# Substitutions in a nanobody against a bacterial nucleotidyltransferase domain protein

Target, a bacterial nucleotidyltransferase domain-containing protein: MKTQPTKAQQTNPGPGPADISPEEMEVYRASARRRRMVRLQEVEARYHRAWETARRAAALLKEKYGIRQVWVFGSLVRRERFHSRSDIDLAVPALDDKVWLRAVRDLLDLDPEFSIDLVELEHGSPSLRATVYEEGEEL

Starting binder, a nanobody (VHH): QVQLQESGGGLVQAGGSLRLSCVASGRLNPDMPMVWFRQAPGKERKFVAAIFGLAADYAESVKGRFTISRDNAKNTVHLQMNSLKPEDTAVYYCHSPQRYPSGDYWGKGTQVTVSS

Structure prediction before any mutation:
Amino acid sequence: MKTQPTKAQQTNPGPGPADISPEEMEVYRASARRRRMVRLQEVEARYHRAWETARRAAALLKEKYGIRQVWVFGSLVRRERFHSRSDIDLAVPALDDKVWLRAVRDLLDLDPEFSIDLVELEHGSPSLRATVYEEGEEL
Amino acid sequence: QVQLQESGGGLVQAGGSLRLSCVASGRLNPDMPMVWFRQAPGKERKFVAAIFGLAADYAESVKGRFTISRDNAKNTVHLQMNSLKPEDTAVYYCHSPQRYPSGDYWGKGTQVTVSS
């Protein structure tokens, strides 16, 4: 399984668990807790930026293309599933071909940090539509 | 899986022309859009031109100078660039957004440099 907390190559093993004092072990554990807390804070900050970008995307879709309804769904509305690589999922009613193409192009340019997946409800599966209606948030 | 490869970039003087090609390593669906983007140094990626079926769309800055076309028999999309200007200098990317199911395919880019 995973063998070390570091990526350093080693020719000799370090001390075994029985050779580490309780005080030394606590220093190690405290450092690990601090690193985890930093990562959690970074994901939390990214979550808020993702919501800001989702609201900007919805505004663009509504103002430029007259799209009346935009839902966010997926990990943005299920916070426990949002993590460092999570993207933005948006749903809209079915669009004319030219509107769809232009909307996708504009969303690609909106924010380089996030990939925005644009799904048309009428072209999705019944389970997708149920997910959007039951869990999604209309913007 | 579709993979995209651009070619045809290079150095050209202002007023000159280049023809970019994008070859797909799989079957192109005639209904799949093909899009050209460009990215100048230190700037964000910007839309250039798209072809969707027989219809073409262009960024305002390139209308009348650039023409997009598709050759489905050769799995190739072309961008004919005429009357080139220094501000057209960028890496040009070929892109195919998937509609159903959703997804993205990008090429690796080809450099276009327009000298004054």
């Amino acid at each position: 399984m995973k063998t070390q907390p570091t990526k350093a190559q080693q020719t000799n093993p370090g001390p075994g668990p029985a050779d580490i004092s309780p005080e030394e072990m606590e220093v190690y554990r405290a450092s690990a807790r601090r690193r985890r807390m930093v990562r959690l804070q970074e994901v939390e900050a990214r979550y808020h930026r993702a919501w800001e970008t989702a609201r900007r995307a919805a505004a663009l879709l509504k103002e430029k293309y007259g799209i009346r309804q935009v839902w966010v769904f997926g990990s943005l509305v299920r916070r426990e599933r949002f993590h460092s690589r999570s993207d933005i999922d948006l749903a809209v009613p079915a669009l004319d071909d030219k509107v769809w193409l232009r909307a996708v192009r504009d969303l690609l340019d909106l924010d380089p940090e996030f990939s925005i997946d644009l799904v048309e409800l009428e072209h999705g599966s019944p389970s997708l539509r149920a997910t959007v209606y039951e869990e999604g948030e209309e913007l | 899986q579709v993979q995209l490869q651009e070619s045809g970039g290079g150095l050209v003087q202002a007023g000159g022309s280049l023809r970019l090609s994008c070859v797909a390593s799989g079957r192109l669906n005639p209904d799949m859009p093909m899009v050209w983007f460009r990215q100048a140094p230190g700037k964000e990626r910007k839309f250039v031109a798209a072809i969707f079926g027989l219809a073409a769309d262009y960024a305002e800055s390139v209308k009348g100078r650039f023409t997009i076309s598709r050759d489905n028999a050769k799995n190739t999309v072309h961008l004919q660039m005429n009357s080139l200007k220094p501000e057209d200098t960028a890496v040009y990317y070929c892109h195919s957004p998937q509609r159903y199911p959703s997804g993205d395919y990008w090429g690796k880019g080809t450099q276009v440099t327009v000298s004054s």

The site spans a helical stretch of the target, including D97, W100, L101, V104, R105 and L108, the strand from I116 to E120, and nearby loops. Numbering is sequential along each chain and follows no antibody scheme.

All structures and binding outcomes here are computed predictions, and none is measured. Each trial is compared with the parent sequence, meaning the best design up to that point.

## Trial 1: D57A

Q: Binder D57, in CDR2, has no assignable contacts because the starting design has no reliable pose. Is the D57A variant predicted to be the better binder?

A: No, it is predicted to be worse. Its placement is also uncertain, so contacts cannot explain the cost of removing the carboxylate.

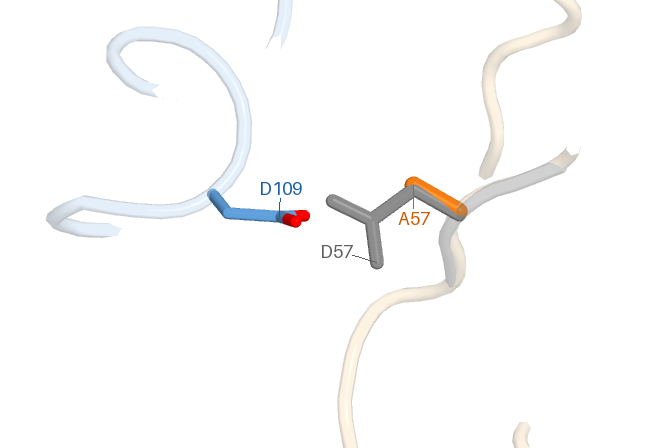
D57A near target D109, with the parent laid onto the variant's pose; close-ups show the old side chain in gray, the new in orange and target residues in blue. The close-ups each come from a single predicted structure, whose polar contacts are dashed; the text counts only contacts that most of the models share.

## Trial 2: R99L

Q: Binder R99, in CDR3, likewise has no established partner. Does the model have the nanobody binding better with R99L?

A: No, worse. Leucine trades a positive charge for a hydrophobic branch, and the pose remains unresolved.

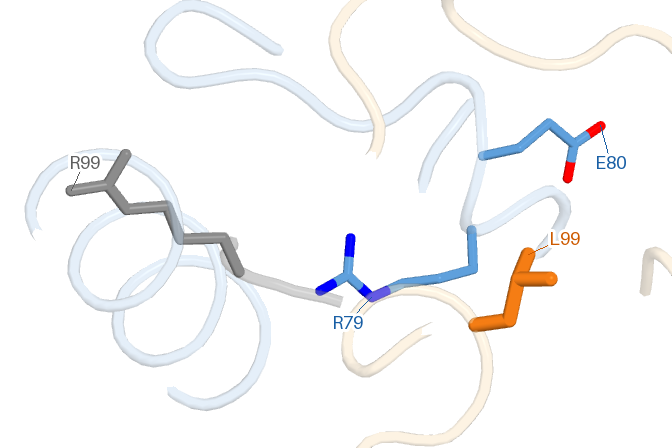
R99L near target R79 and E80, with the parent laid onto the variant's pose.

## Trial 3: R99I

Q: R99I puts a beta-branched hydrophobic residue at the same unplaced position. What does it do to predicted binding?

A: It weakens it, again without a dependable pose. Together with leucine, this suggests that the position prefers a charged or flexible side chain.

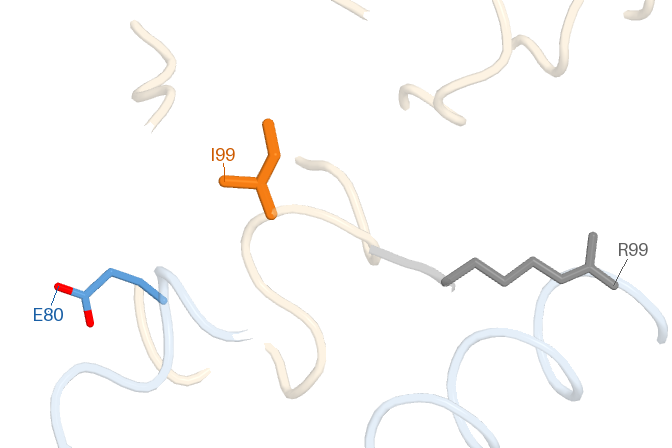
R99I near target E80, with the parent laid onto the variant's pose.

## Trial 4: P97G/R99V

Q: Binder P97 and R99 both lie in CDR3, with no known contacts. Is P97G/R99V predicted to be the better binder?

A: No, it is predicted to be worse, and no clear pose emerges. Glycine loosens the backbone while valine removes the charge, and their effects cannot be separated. The starting design remains the parent sequence.

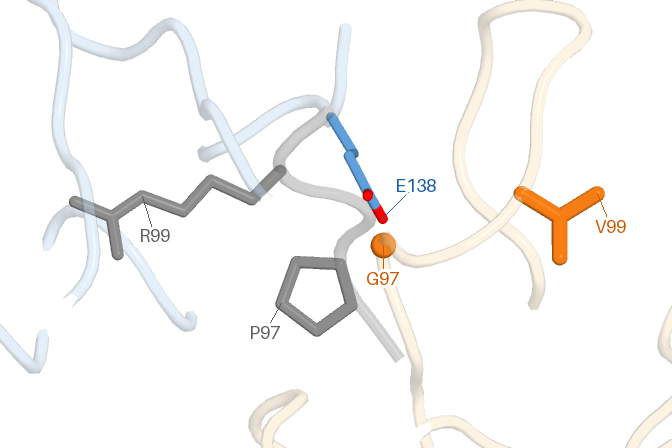
P97G/R99V near target E138, with the parent laid onto the variant's pose.

## Trial 5: D104Q

Q: Binder D104, also in CDR3, has no defined partner. Is the nanobody expected to bind better with D104Q?

A: Yes, better. A credible pose appears, in which Q104 hydrogen-bonds to the backbone of target I116. A neutral amide can donate hydrogen bonds, and it probably sits more comfortably than aspartate beside acidic target D117. D104Q is carried forward.

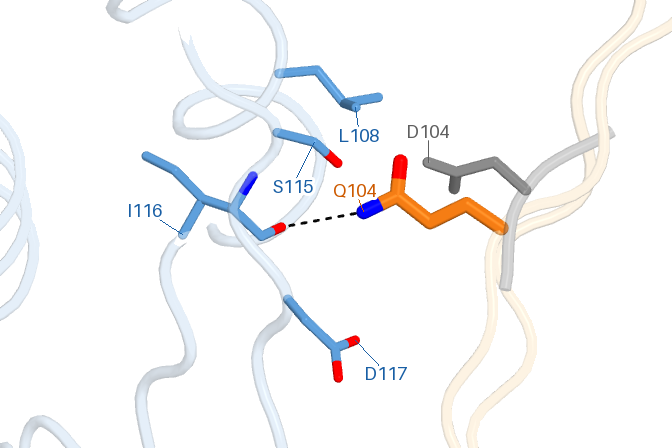
D104Q with target L108, S115, I116 and D117.

## Trial 6: P97L/Y100F

Q: Binder P97 rests against target W100, while binder Y100 packs against target H123 and hydrogen-bonds to it. What does P97L/Y100F do to predicted binding?

A: It weakens it. L97 contacts target V104 instead, and F100 still meets target H123 but lacks the hydroxyl for a hydrogen bond. Binder W106 also loses target L108. Either substitution could be responsible, and neither is kept.

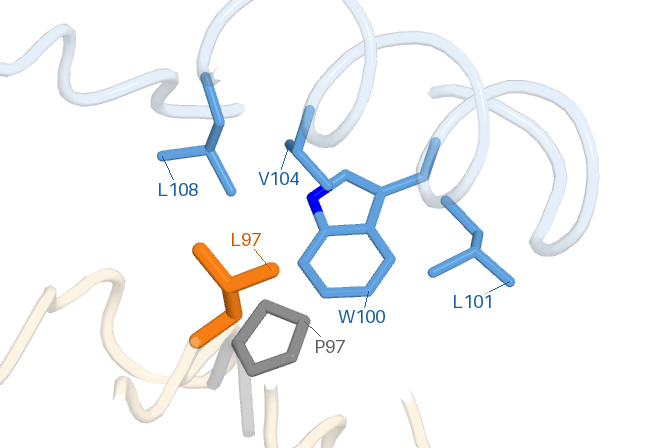
P97L with target W100, L101, V104 and L108.

## Trial 7: R99K

Q: Binder R99 now forms salt bridges with target D97 and E120, hydrogen-bonds to the target L95 backbone and lies against target W100. Is the R99K variant predicted to be the better binder?

A: No, it is predicted to be far worse, and the pose becomes unreliable. Charge alone is evidently insufficient. With this loop, arginine's longer reach and broader head may be needed.

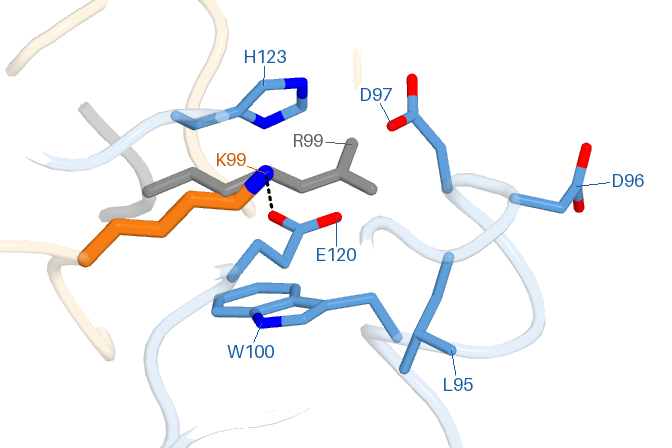
R99K with target L95, D96, D97, W100, E120 and H123.

## Trial 8: R99K/P101A

Q: Binder R99 has those same contacts, and binder P101, in CDR3, has no stable ones. Is binding expected to be better with R99K/P101A?

A: Yes, better. The pose shifts, and K99 retains arginine's partners while adding packing and a backbone-to-backbone hydrogen bond with target E120. A101 only grazes target V119 and L128.

Elsewhere, binder E44, R45 and P97 gain contacts with target P112, F114 and V104, respectively. Binder P33 and H95 lose target L101 and L108, and binder Y100 loses its hydrogen bond to target H123.

Since R99K alone does badly, P101A makes the difference when lysine is present, perhaps by freeing the loop to settle along the target strand. Both substitutions enter the parent sequence.

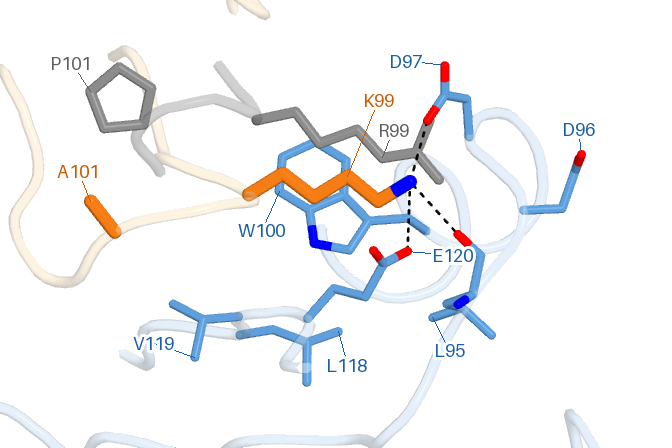
R99K/P101A with target L95, D96, D97, W100, L118, V119 and E120.

## Trial 9: A50L

Q: Binder A50, in CDR2, sits against target L101. What does A50L do to predicted binding?

A: It weakens it greatly. L50 makes no lasting target contact, and binder R45, K99 and Y100 lose contacts with target L108, L95 and E120, respectively. The likely problem is too much bulk in a space suited to a methyl group. Alanine stays.

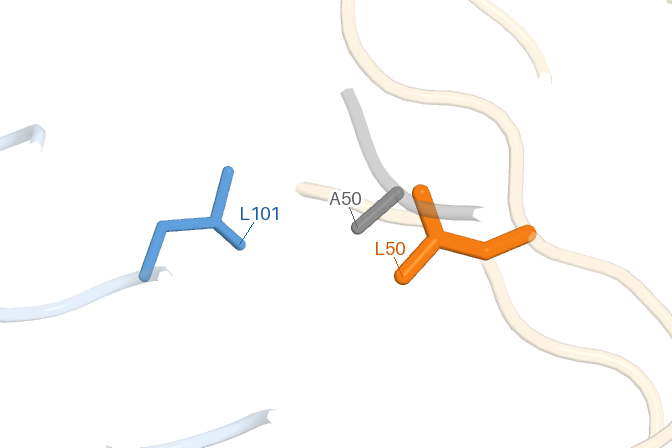
A50L with target L101.

## Trial 10: G103S

Q: The backbone of binder G103, in CDR3, hydrogen-bonds to target D117. Is the G103S variant predicted to be the better binder?

A: No, it is predicted to be far worse. S103 merely brushes target D117, binder Q104 loses its bond to target I116, and binder R45 loses target L108 and F114. The loop may need glycine's small size or backbone freedom to approach the strand, so the parent sequence stands.

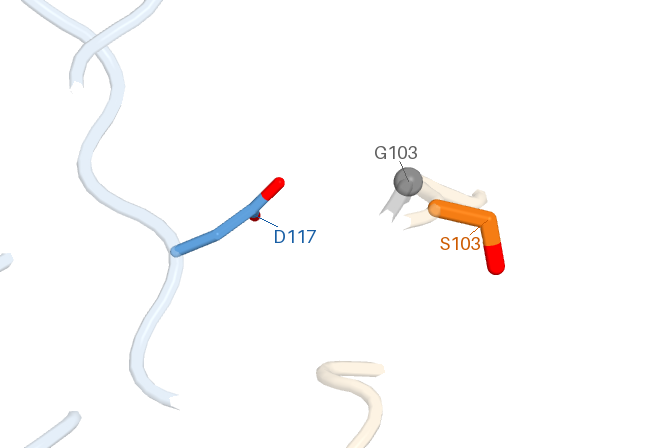
G103S with target D117.

## Trial 11: Q98F/Y100N

Q: In CDR3, binder Q98 lightly touches target W100, L118 and V119, while binder Y100 packs against target E120 and H123. Does the model favor binding with Q98F/Y100N?

A: No, binding is predicted to be far worse, with no trustworthy pose. Phenylalanine may crowd the interface, or asparagine may fail to replace the aromatic surface. The pair is dropped, with the cause unresolved.

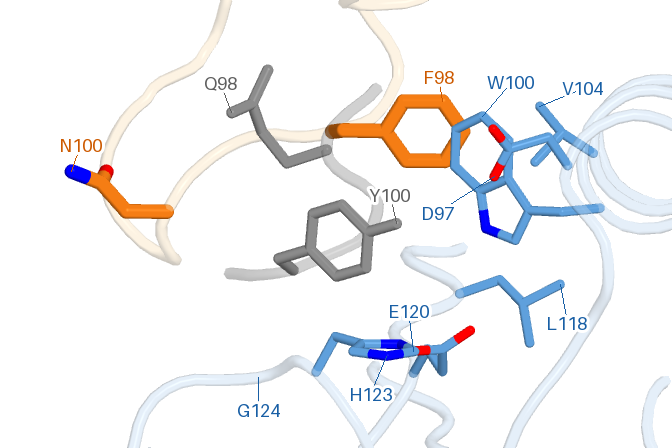
Q98F/Y100N laid onto the parent's pose, with target D97, W100, V104, L118, E120, H123 and G124.

## Trial 12: G53R/P97R

Q: Binder G53, in CDR2, has no persistent contact, and binder P97 lies against target W100 and V104. What does G53R/P97R do to predicted binding?

A: It strengthens it. R53 packs against target D97 and forms a salt bridge with it. Binder R97 keeps proline's packing partners and adds a hydrogen bond to the target I116 backbone. Binder P33 regains target L101 and binder S102 bonds to target D89, while binder E44 and R45 lose their contacts with target P112, L108 and F114.

Both arginines plausibly help, as each pairs a long stem with a polar tip, but neither is tested alone. Both are carried forward.

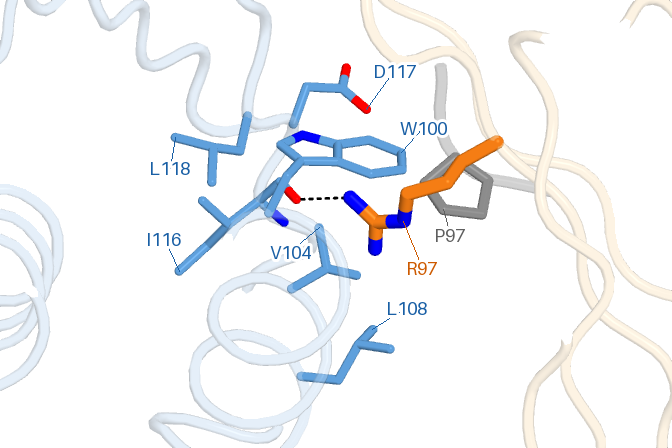
P97R with target W100, V104, L108, I116, D117 and L118.

## Trial 13: R97Y

Q: Binder R97 lies along target W100 and V104 and bonds to the target I116 backbone. Is the R97Y variant predicted to be the better binder?

A: No, it is predicted to be far worse. Tyrosine keeps the packing but loses the hydrogen bond. Proline also lacks that bond, so the bulky ring may contribute to the large drop. Arginine is retained.

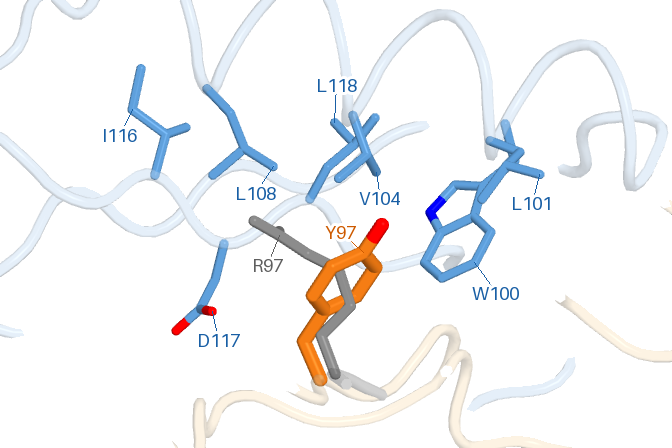
R97Y with target W100, L101, V104, L108, I116, D117 and L118.

## Trial 14: R53K

Q: Binder R53 meets target D97 through packing and a salt bridge. Is the nanobody expected to bind better with R53K?

A: No, about the same. Lysine preserves the salt bridge without the packing, suggesting that charge matters more than shape here. The parent sequence keeps R53.

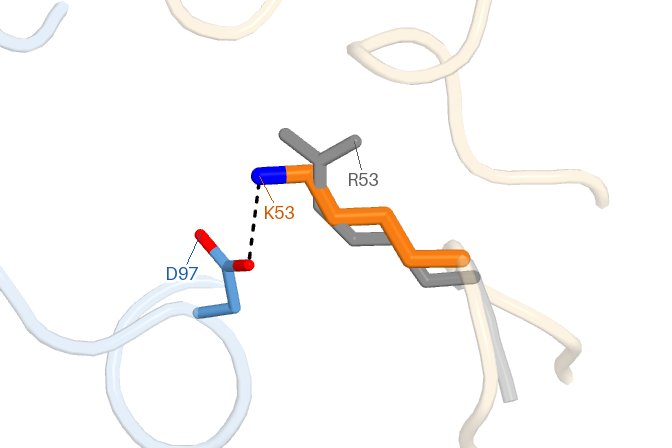
R53K with target D97.

## Trial 15: Q98N

Q: Binder Q98 makes only glancing contact with target W100 and L118. What does Q98N do to predicted binding?

A: It strengthens it. The shorter amide skims the same residues and target V119, which hardly explains the gain. It may suit the loop's shape better. Q98N is kept.

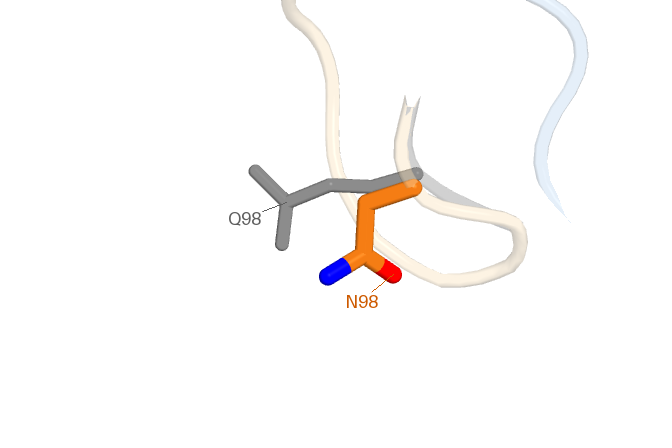
Q98N, with no target residue close enough to be drawn.

## The resulting design

The best design overall is G53R/P97R/Q98N/R99K/P101A/D104Q. It has a confidently modelled interface and is predicted to bind far better than the starting nanobody.

Its sequence: QVQLQESGGGLVQAGGSLRLSCVASGRLNPDMPMVWFRQAPGKERKFVAAIFRLAADYAESVKGRFTISRDNAKNTVHLQMNSLKPEDTAVYYCHSRNKYASGQYWGKGTQVTVSS

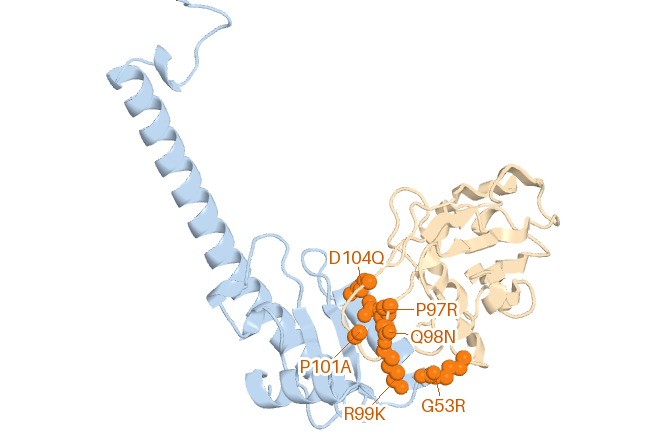
The final complex, with the target in pale blue, the binder in pale orange and side chains that differ from the start as orange spheres.

## What this target wants

The predictions favor a CDR3 that hydrogen-bonds along the target strand. Binder R97 and Q104 reach the target I116 backbone, binder G103 and Q104 bond to target D117, and binder S102 bonds to target D89. Position 97 suits a long, flexible donor, 103 glycine and 104 a neutral amide.

They also favor positive charge facing the target's acids. Binder K99, when accompanied by A101, bridges target D97 and E120, and either arginine or lysine at binder position 53 pairs with target D97. Conversely, binder D57 pairs with target R102 and R105.

Packing completes the modelled interface. Binder P33, F37, F47 and F52 cover the target helix at D97, W100, L101, R105 and L108, though these binder positions are untested. Binder Y100 lies against target E120, H123 and G124, and a short amide is preferred at binder position 98.

On the binder, the predictions argue against enlarging A50 or G103, removing the charge at 57, and placing tyrosine at 97, aspartate at 104 or aliphatic residues at 99. They also disfavor lysine at 99 while proline remains at 101. Both variants that replace Y100 do worse, although each carries a second substitution.